User: The target is the BlaI/MecI/CopY family transcriptional regulator from Clostridioides difficile.

Target sequence: MCLKKLSKLELVIMKFIWNLDIKTNSYEIIDYMKEEHNLPEKVALKTLSKLSKKRFLYVQETGKCMYYTVAIKEKAYLKLFFKRFCTFLDINSKYAFSF

Starting antibody Fv, with heavy (HC) and light (LC) chains each numbered sequentially: VH: EVQLVESGGGLVQPGGSLRLSCAASGFDISLVYMTWVRQAPGKGLEWVSVIKPNGNTYYADSVKGRFTISRHNSKNTLFLQMNSLRAEDTAVYYCARSTPSGTMLVWGQGTTVTVSS VL: DIQMTQSPSSLSASVGDRVTITCRASQSTGNKLNWYQQKPGKAPKLLIFATDKLETGAPSRFSGSGSGTDFTLTISSLQPEDFATYYCQQKNSGNTVTFGQGTKLEIK

This is the structural model for those sequences.
């Protein structure tokens, strides 16, 4: 399974979850997104669903509420992004040597 | 294993000062809303103060100008500086991890402040 | 500031009873009303948040409902461990918070 790059909106939500780094209920996340980022509840829930599908979050339903834990840590995500950037540079370096 | 532990309560005379501490573990207090709530003996809960991640602070009218909420991020500790104490400030003081909508998710055990001659 | 009035202020009930506690706000709350349970000598504990969402570990016999200014906490079948004081709570339109005066639930 390829790890997909996060959208701007997905990064806003993931930055909060990564920084807090505890099991967090959906309403705490939605509350922060609405009040601190002016993000509507439906948009936040849809984005959380996408993050779970992309395997950035584990999700557990308890008592009419979703709980999230980090599946892919921030350092792991950044490391993977940096590795892809280095692979891109290696391709360009090989092209430069092909004179 | 989120935990909040208050300390610093005690007996103080009217007009005196006291500093309460709340040691947090299992999360970073600088990333969340942190709140003080108090309860006078035999009475209900009364909200006291909140500090936001951006450092902004808000107070109940009954304590404005006398109490200061603050935090020390590297120690992961919340504080309540209480000055010009009055008998009506006698209460158990709780710290809580809260949300922007005012939900108090996690509470400490409380620390008792008694203001008496 | 918003005033929060709980009814009743105290209540005697038997194990197995259905119990209803109400909370009335002087102004609309936007469905952000919370309920807390407090046992003697203990810190309060979140029970219901966002009007009808049950906190993790809270028994399913607890439920919340309401909208606008009128909110209800219901215990479907009272258990011995449910004898406590219950507080409703909401955030005001600013950054301040208001609790109801509490409802003490006692064994009959």
């Amino acid at each position: 399974m390829c790890l997909k790059k996060l959208s701007k909106l997905e990064l806003v939500i993931m930055k909060f979850i990564w920084n807090l780094d505890i099991k967090t209920n959906s309403y705490e996340i939605i509350d922060y997104m609405k009040e601190e980022h002016n993000l509507p509840e439906k948009v936040a829930l849809k984005t959380l669903s996408k993050l779970s599908k992309k395997r950035f979050l584990y999700v557990q339903e308890t008592g009419k509420c979703m709980y999230y834990t980090v599946a892919i840590k921030e350092k792991a995500y950044l490391k993977l992004f940096f590795k892809r950037f280095c692979t891109f540079l290696d391709i360009n370096s090989k092209y430069a040597f092909s004179f | 294993e989120v935990q909040l532990v208050e300390s610093g309560g005690g007996l103080v005379q009217p007009g005196g000062s006291l500093r309460l501490s709340c040691a947090a573990s299992g999360f970073d207090i600088s990333l969340v809303y942190m709140t003080w709530v108090r309860q006078a003996p035999g009475k209900g809960l009364e909200w006291v103060s909140v500090i936001k991640p951006n450092g902004n602070t808000y107070y109940a009218d009954s304590v404005k100008g006398r109490f200061t909420i603050s935090r020390h991020n590297s120690k992961n500790t919340l504080f309540l500086q209480m000055n010009s104490l009055r008998a009506e400030d006698t209460a158990v003081y709780y710290c809580a991890r809260s949300t922007p909508s005012g939900t108090m998710l996690v509470w400490g055990q409380g620390t008792t402040v008694t203001v008496s001659s | 500031d918003i005033q929060m009035t709980q009814s009743p202020s105290s209540l005697s009930a038997s194990v197995g009873d259905r119990v209803t506690i109400t909370c009335r706000a002087s102004q609309s709350t936007g469905n952000k009303l919370n309920w807390y349970q407090q046992k003697p000598g203990k810190a309060p504990k979140l029970l219901i948040f966002a009007t009808d969402k049950l906190e993790t570990g809270a028994p399913s016999r607890f439920s919340g409902s309401g909208s606008g200014t009128d909110f209800t906490l219901t215990i479907s079948s009272l258990q011995p461990e449910d004898f406590a004081t219950y507080y409703c709570q909401q955030k005001n339109s600013g950054n301040t918070v208001t609790f109801g005066q509490g409802t003490k639930l006692e064994i009959k």

Advisor: Every structure and binding outcome here is computed, not measured.

User: Any binding benefit from leucine in place of HC Gly26, histidine in place of HC Ser101 and leucine in place of LC Lys53? They respectively graze target Ile22, hydrogen-bond to target Asp31 and pack on target Tyr27.

Advisor: None. It's a predicted liability, so the starting design remains the template. HC His101 keeps both hydrogen bonds and adds packing, while HC Leu26 brushes target Leu20. LC Leu53 leaves Tyr27 for target Lys64, possibly a poor trade.

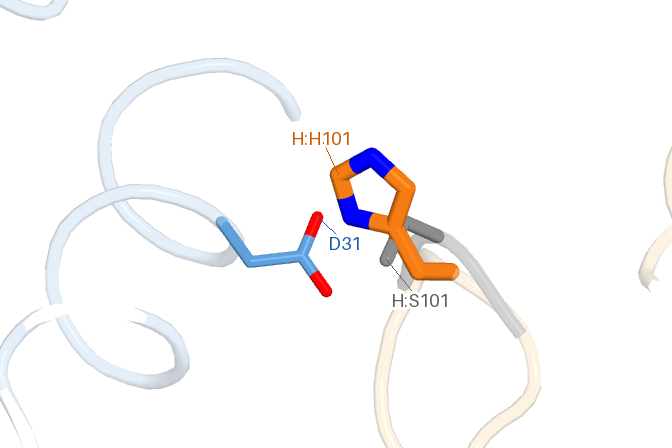
Histidine in place of HC Ser101 beside target Asp31, with old side chains gray, new ones orange and target residues blue. Here and below, any dashes link polar atoms that lie close in one sampled model; the discussion ignores those that don't recur across predictions.

User: Does affinity rise or fall with phenylalanine in place of HC Leu31, glutamate in place of HC Thr99 and isoleucine in place of HC Pro100? On the target, the leucine contacts Asn19, the threonine packs on Glu28 and hydrogen-bonds to Asp31, and the proline rests on Asp31, Tyr32 and Glu35.

Advisor: Predicted affinity falls sharply, and no reliable pose emerges. Glutamate may be repelled by the acidic patch, and removing proline may loosen the loop.

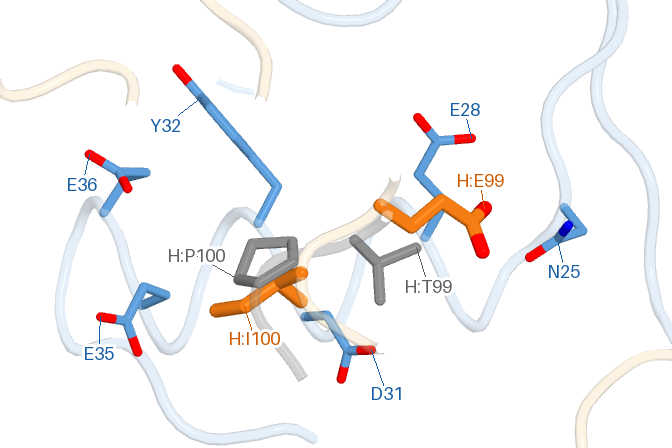
HC Glu99 and Ile100, replacing threonine and proline, with target Glu28, Asp31, Tyr32 and Glu35.

User: Predict the consequence of leucine in place of HC Tyr33 and aspartate in place of HC Arg97. The tyrosine hydrogen-bonds to target Tyr32 and Glu36, and the arginine forms a salt bridge with target Glu28.

Advisor: Probably much weaker engagement, with no dependable pose. Leucine lacks a hydroxyl for Glu36, and aspartate likely turns attraction to Glu28 into repulsion.

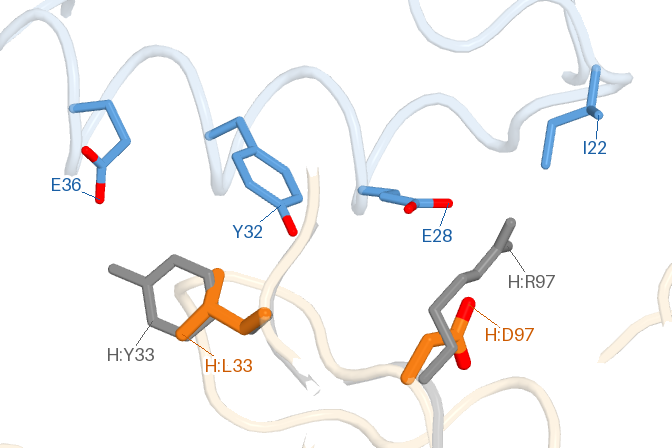
HC Leu33 and Asp97, replacing tyrosine and arginine, overlaid on the template's pose near target Glu28, Tyr32 and Glu36.

User: How would the binder fare with aspartate in place of HC Gly26, which skims target Ile22, and isoleucine in place of HC Thr99, which meets target Glu28 and Asp31?

Advisor: Likely worse than the template. HC Asp26 stays peripheral. HC Ile99 trades a hydrogen bond for packing across target Tyr27, Glu28, Asp31 and Tyr32, while HC Leu105 loses Glu28. The bulkier residue may displace its neighbors, or losing glycine may strain CDR-H1.

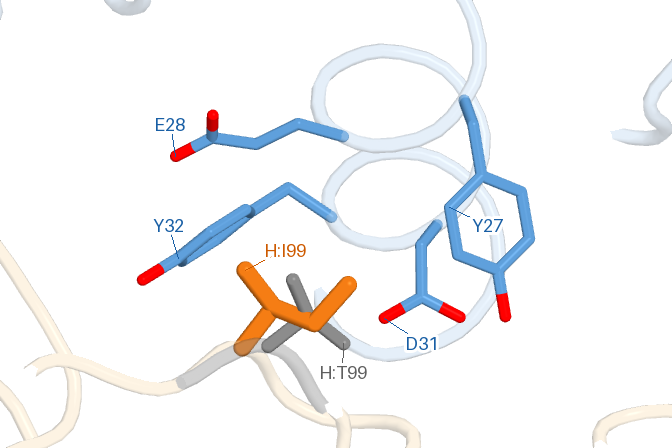
Isoleucine in place of HC Thr99 among target Tyr27, Glu28, Asp31 and Tyr32.

User: Is the binder less sticky with histidine in place of HC Arg97, valine in place of HC Thr99 and asparagine in place of HC Ser101? The arginine pairs with target Glu28, and the other two hydrogen-bond to target Asp31.

Advisor: Yes, it's predicted to be far less sticky, and its placement is uncertain. Mostly neutral histidine is a poor substitute for arginine near acids, though the three effects can't be separated.

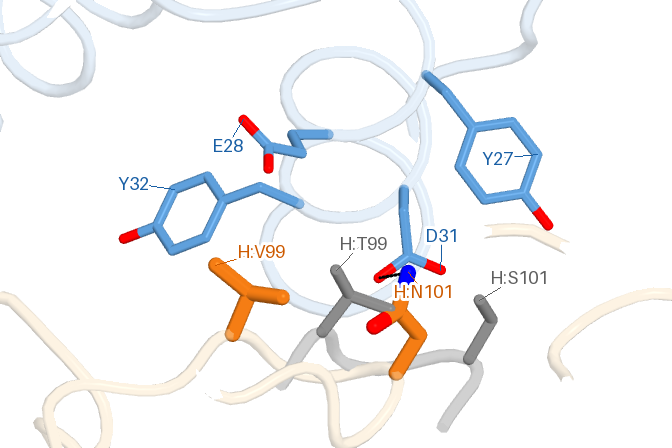
HC Val99 and Asn101, replacing threonine and serine, with target Tyr27, Glu28, Asp31 and Tyr32.

User: Evaluate tyrosine in place of HC Ser98, arginine in place of LC Lys53 and isoleucine in place of LC Leu54. The serine's backbone hydrogen-bonds to target Tyr32, the lysine packs on target Tyr27, and the leucine grazes target Gly63.

Advisor: A much worse binder by prediction, without a convincing pose. The LC mutations are conservative, so a rigid ring crowding CDR-H3 is one possible cause.

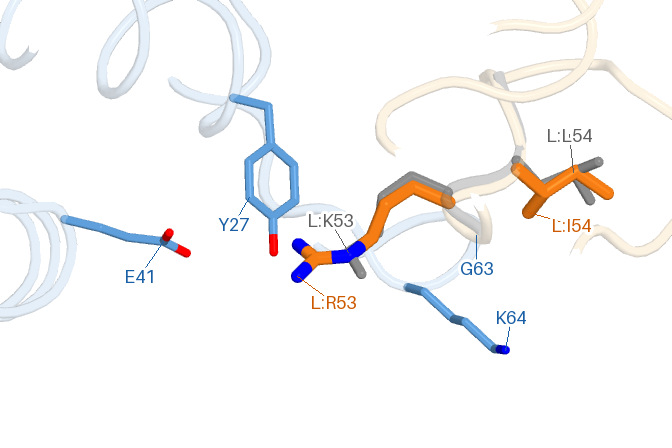
LC Arg53 and Ile54, replacing lysine and leucine, overlaid on the template's pose near target Tyr27, Gly63 and Lys64.

User: Any benefit from aspartate in place of HC Leu105 and tyrosine in place of LC Phe49? The leucine lies against target Glu28, and the phenylalanine against target Asn25, Tyr27 and Cys65.

Advisor: None. It's a large predicted liability, and the pose is unresolved. Aspartate would set one acid against another, and tyrosine's hydroxyl may not fit the phenylalanine's niche.

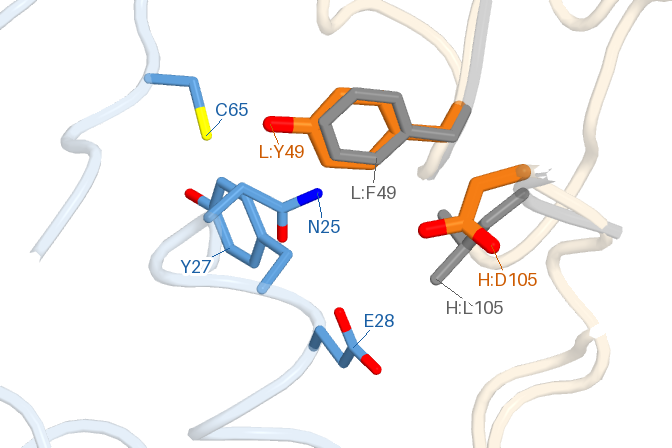
LC Tyr49 and HC Asp105, replacing phenylalanine and leucine, overlaid on the template's pose near target Asn25, Tyr27, Glu28 and Cys65.

User: Is affinity gained or lost with leucine in place of HC Gly26, arginine in place of HC Tyr33 and valine in place of LC Phe49? The glycine is marginal, the tyrosine engages target Tyr32 and Glu36, and the phenylalanine covers target Asn25, Tyr27 and Cys65.

Advisor: Much of the predicted affinity is lost, along with any trustworthy pose. Removing two aromatic rings probably sacrifices packing that neither flexible arginine nor small valine restores.

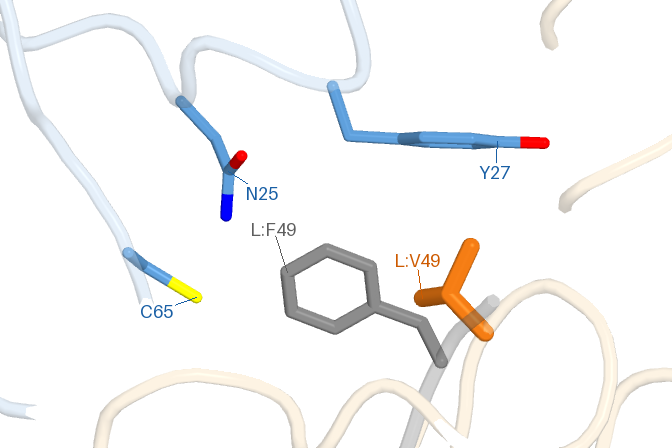
Valine in place of LC Phe49 beside target Asn25, Tyr27 and Cys65.

User: What follows from glutamate in place of HC Lys52, aspartate in place of LC Ser93 and glycine in place of LC Asn95? None has a lasting target contact.

Advisor: Probably much weaker engagement. The new residues make no stable contact either. LC Lys32 gains a salt bridge to target Glu35, and HC Val32 loses target Tyr32. That hardly explains the drop, but added negative charge may disfavor this acidic site.

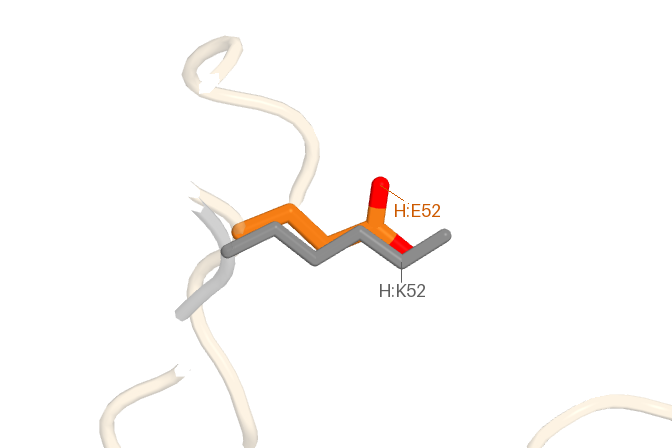
Glutamate in place of HC Lys52, with no target residue close enough to draw.

User: Were the binder to carry isoleucine in place of HC Pro53, lysine in place of HC Ser98 and arginine in place of HC Leu105, how would it fare? The proline brushes target Tyr32, the serine's backbone bonds to it, and the leucine packs on target Glu28.

Advisor: Likely better, and this candidate becomes the template. HC Ile53 packs on Tyr32 and target Glu36, HC Lys98 keeps the backbone bond, and HC Arg105 takes over the Glu28 salt bridge from HC Arg97. HC Asp28 also gains a backbone hydrogen bond to target Asn19. Fuller packing and positive charge may both help.

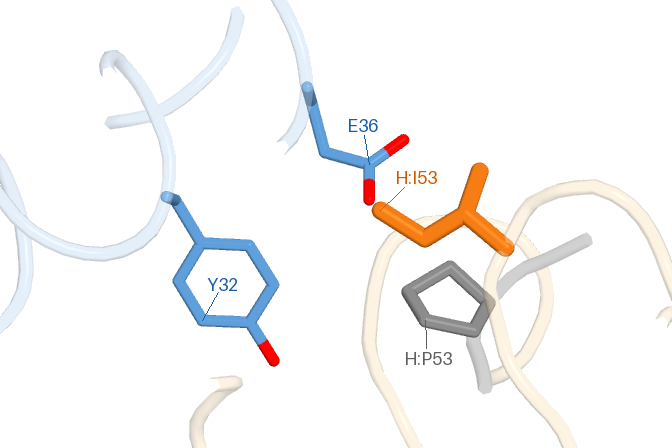
Isoleucine in place of HC Pro53 beside target Tyr32 and Glu36.

User: Does stickiness drop with leucine in place of HC Phe27, asparagine in place of HC Thr99 and lysine in place of LC Phe49? On the target, the first grazes Asn19, the second contacts Glu28, Asp31 and Tyr32, and the third Asn25, Tyr27 and Cys65.

Advisor: Yes, predicted stickiness drops steeply, and no credible pose remains. Lysine probably can't replace the flat ring against Tyr27, though the other mutations may contribute.

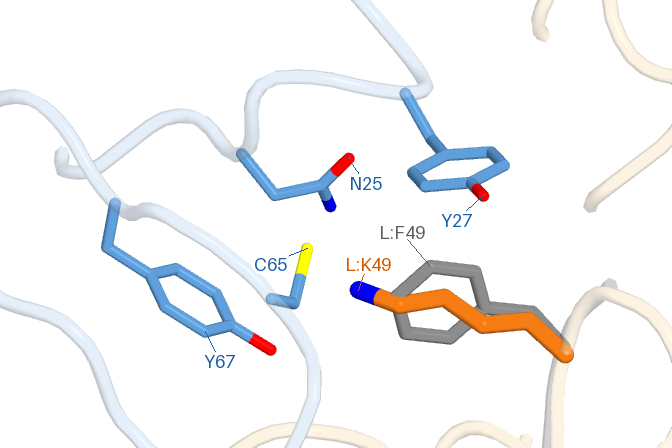
Lysine in place of LC Phe49, overlaid on the template's pose near target Asn25, Tyr27 and Cys65.

User: Better, worse or equivalent: threonine in place of HC Ser101, proline in place of LC Leu54 and valine in place of LC Thr56? The serine hydrogen-bonds twice to target Asp31, and the others skim target Tyr67.

Advisor: A worse binder, as modelled. LC Val56 packs on Tyr67 and LC Pro54 still skims it. HC Thr101 loses the backbone bond to Asp31, and HC Thr99 loses its own bond to Asp31 and its packing on target Tyr32. The extra methyl may shift the loop.

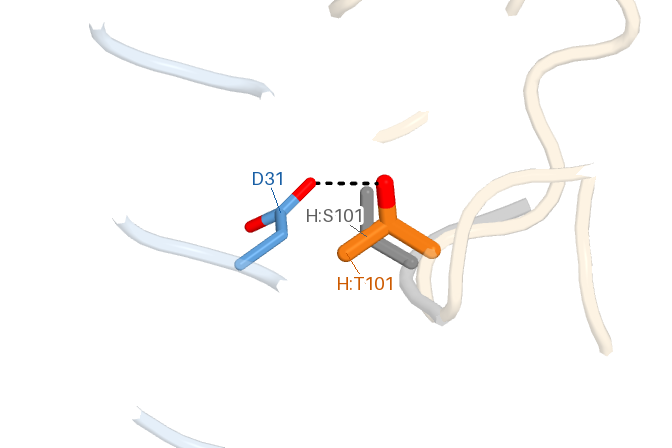
Threonine in place of HC Ser101 beside target Asp31.

User: Any benefit from aspartate in place of HC Leu31, which packs on target Asn19, and serine in place of HC Arg105, which pairs with target Glu28?

Advisor: No predicted benefit, and no real harm, so the template stays. HC Asp31 still packs on Asn19, while HC Ser105 makes no steady contact. That salt bridge therefore seems dispensable, unless the mutations offset each other.

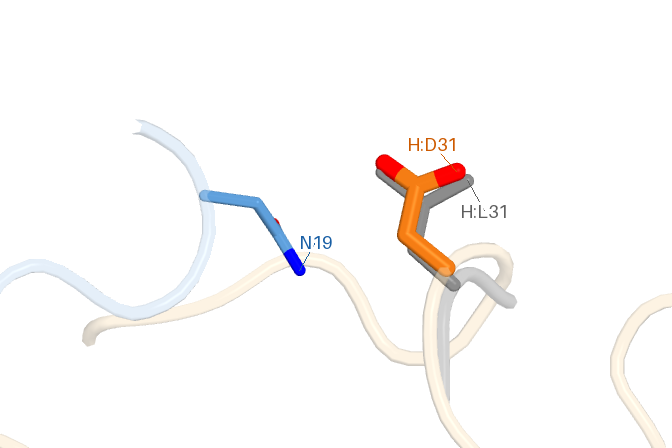
Aspartate in place of HC Leu31 beside target Asn19.

User: Does the binder gain or lose affinity with leucine in place of HC Gly26 and proline in place of HC Ile53? The glycine grazes target Asn19 and Leu20, and the isoleucine packs on target Tyr32 and Glu36.

Advisor: It loses a great deal of predicted affinity. HC Leu26 only brushes Asn19, HC Pro53 only brushes Glu36, and HC Tyr33 loses Tyr32. This suggests isoleucine's packing matters, but every candidate replacing that glycine has also fared worse.

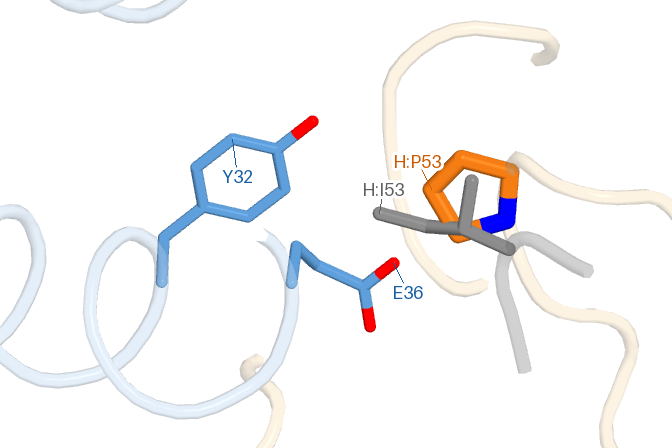
Proline in place of HC Ile53 beside target Tyr32 and Glu36.

User: Predict the consequence of isoleucine in place of HC Val32 and valine in place of HC Thr99. Both pack on target Tyr32, and the threonine also contacts target Glu28 and hydrogen-bonds to target Asp31.

Advisor: Probably stronger engagement, making this the template. HC Ile32 packs on target Phe16 and Leu20, and HC Val99 on Leu20 and Glu28. HC Arg97 also reaches Leu20, and HC Ser101 gains a hydrogen bond to Glu28, while HC Tyr33 and Ile53 leave Tyr32. Covering the hydrophobic patch plausibly outweighs the lost contacts. Valine also appeared here in a poorly scoring candidate, so context seems to matter.

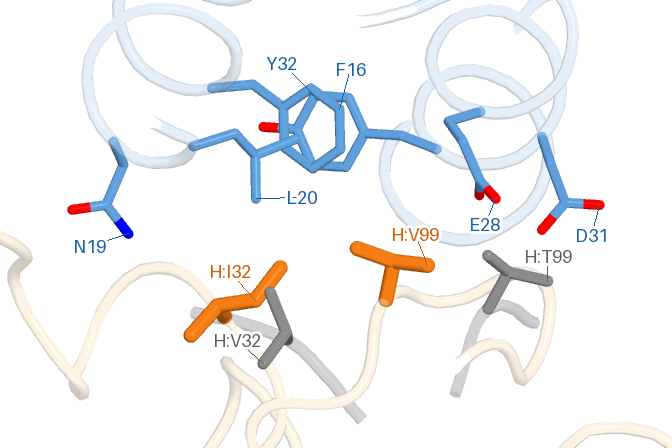
HC Ile32 and Val99, replacing valine and threonine, with target Phe16, Leu20, Glu28 and Tyr32.

User: How would it fare with lysine in place of HC Arg97, now packed on target Leu20, and serine in place of LC Asp52, which forms a salt bridge with target Lys64?

Advisor: Likely far worse than the template. HC Lys97 instead hydrogen-bonds to target Asn19's backbone, and LC Ser52 loses contact. Target Asp31 also loses its backbone bond from HC Ser101 and its salt bridge with LC Lys91. Losing these anchors probably outweighs the new bond.

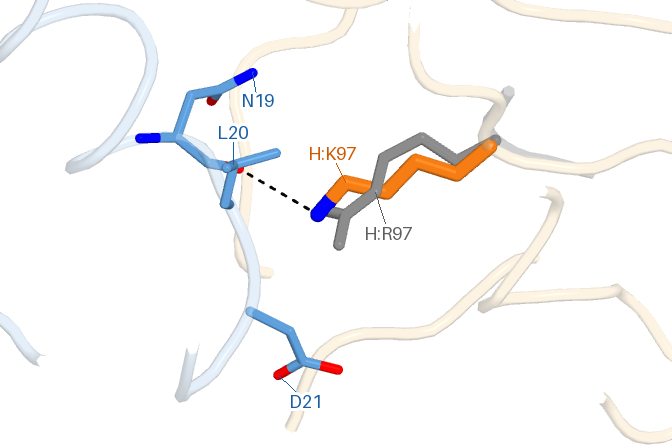
Lysine in place of HC Arg97 near target Asn19, Leu20 and Asp21.

User: Which design is best overall, and what does this target want?

Advisor: The best carries HC Ile32, Ile53, Lys98, Val99 and Arg105 with the original LC. It is predicted to bind far better than the start, with a confidently modelled interface.

Final sequence: VH: EVQLVESGGGLVQPGGSLRLSCAASGFDISLIYMTWVRQAPGKGLEWVSVIKINGNTYYADSVKGRFTISRHNSKNTLFLQMNSLRAEDTAVYYCARKVPSGTMRVWGQGTTVTVSS VL: DIQMTQSPSSLSASVGDRVTITCRASQSTGNKLNWYQQKPGKAPKLLIFATDKLETGAPSRFSGSGSGTDFTLTISSLQPEDFATYYCQQKNSGNTVTFGQGTKLEIK

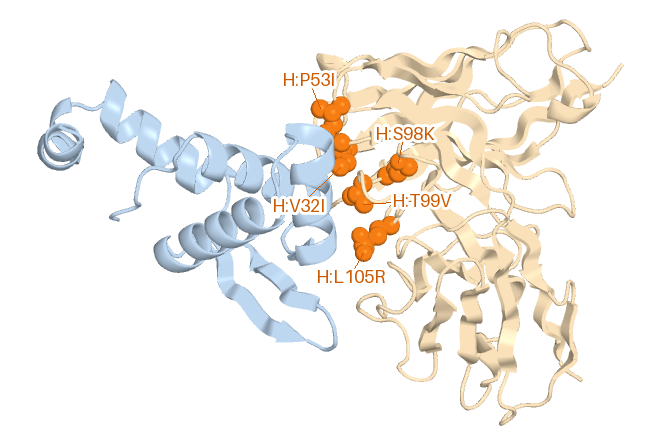
The final complex, target pale blue and binder pale orange, with side chains that differ from the start as orange spheres.

The predictions favor branched hydrophobic residues at HC 32 and 99 over target Phe16 and Leu20, with HC Arg97 and Pro100 alongside. They favor HC Tyr33 and Ile53 at target Glu36, and LC Phe49 against target Asn25 and Tyr27. Target Glu28 and Asp31 suit hydrogen-bond donors and positive charges: small HC Ser101, HC Thr103, LC Lys32 and Lys91, and the apparently optional HC Arg105. LC Asp52 complements target Lys64.

They disfavor acids in CDR-H3, larger residues at HC 101, and replacing HC Gly26, Tyr33, Arg97 or LC Phe49. Since mutations always came in groups, each single-position preference remains an inference.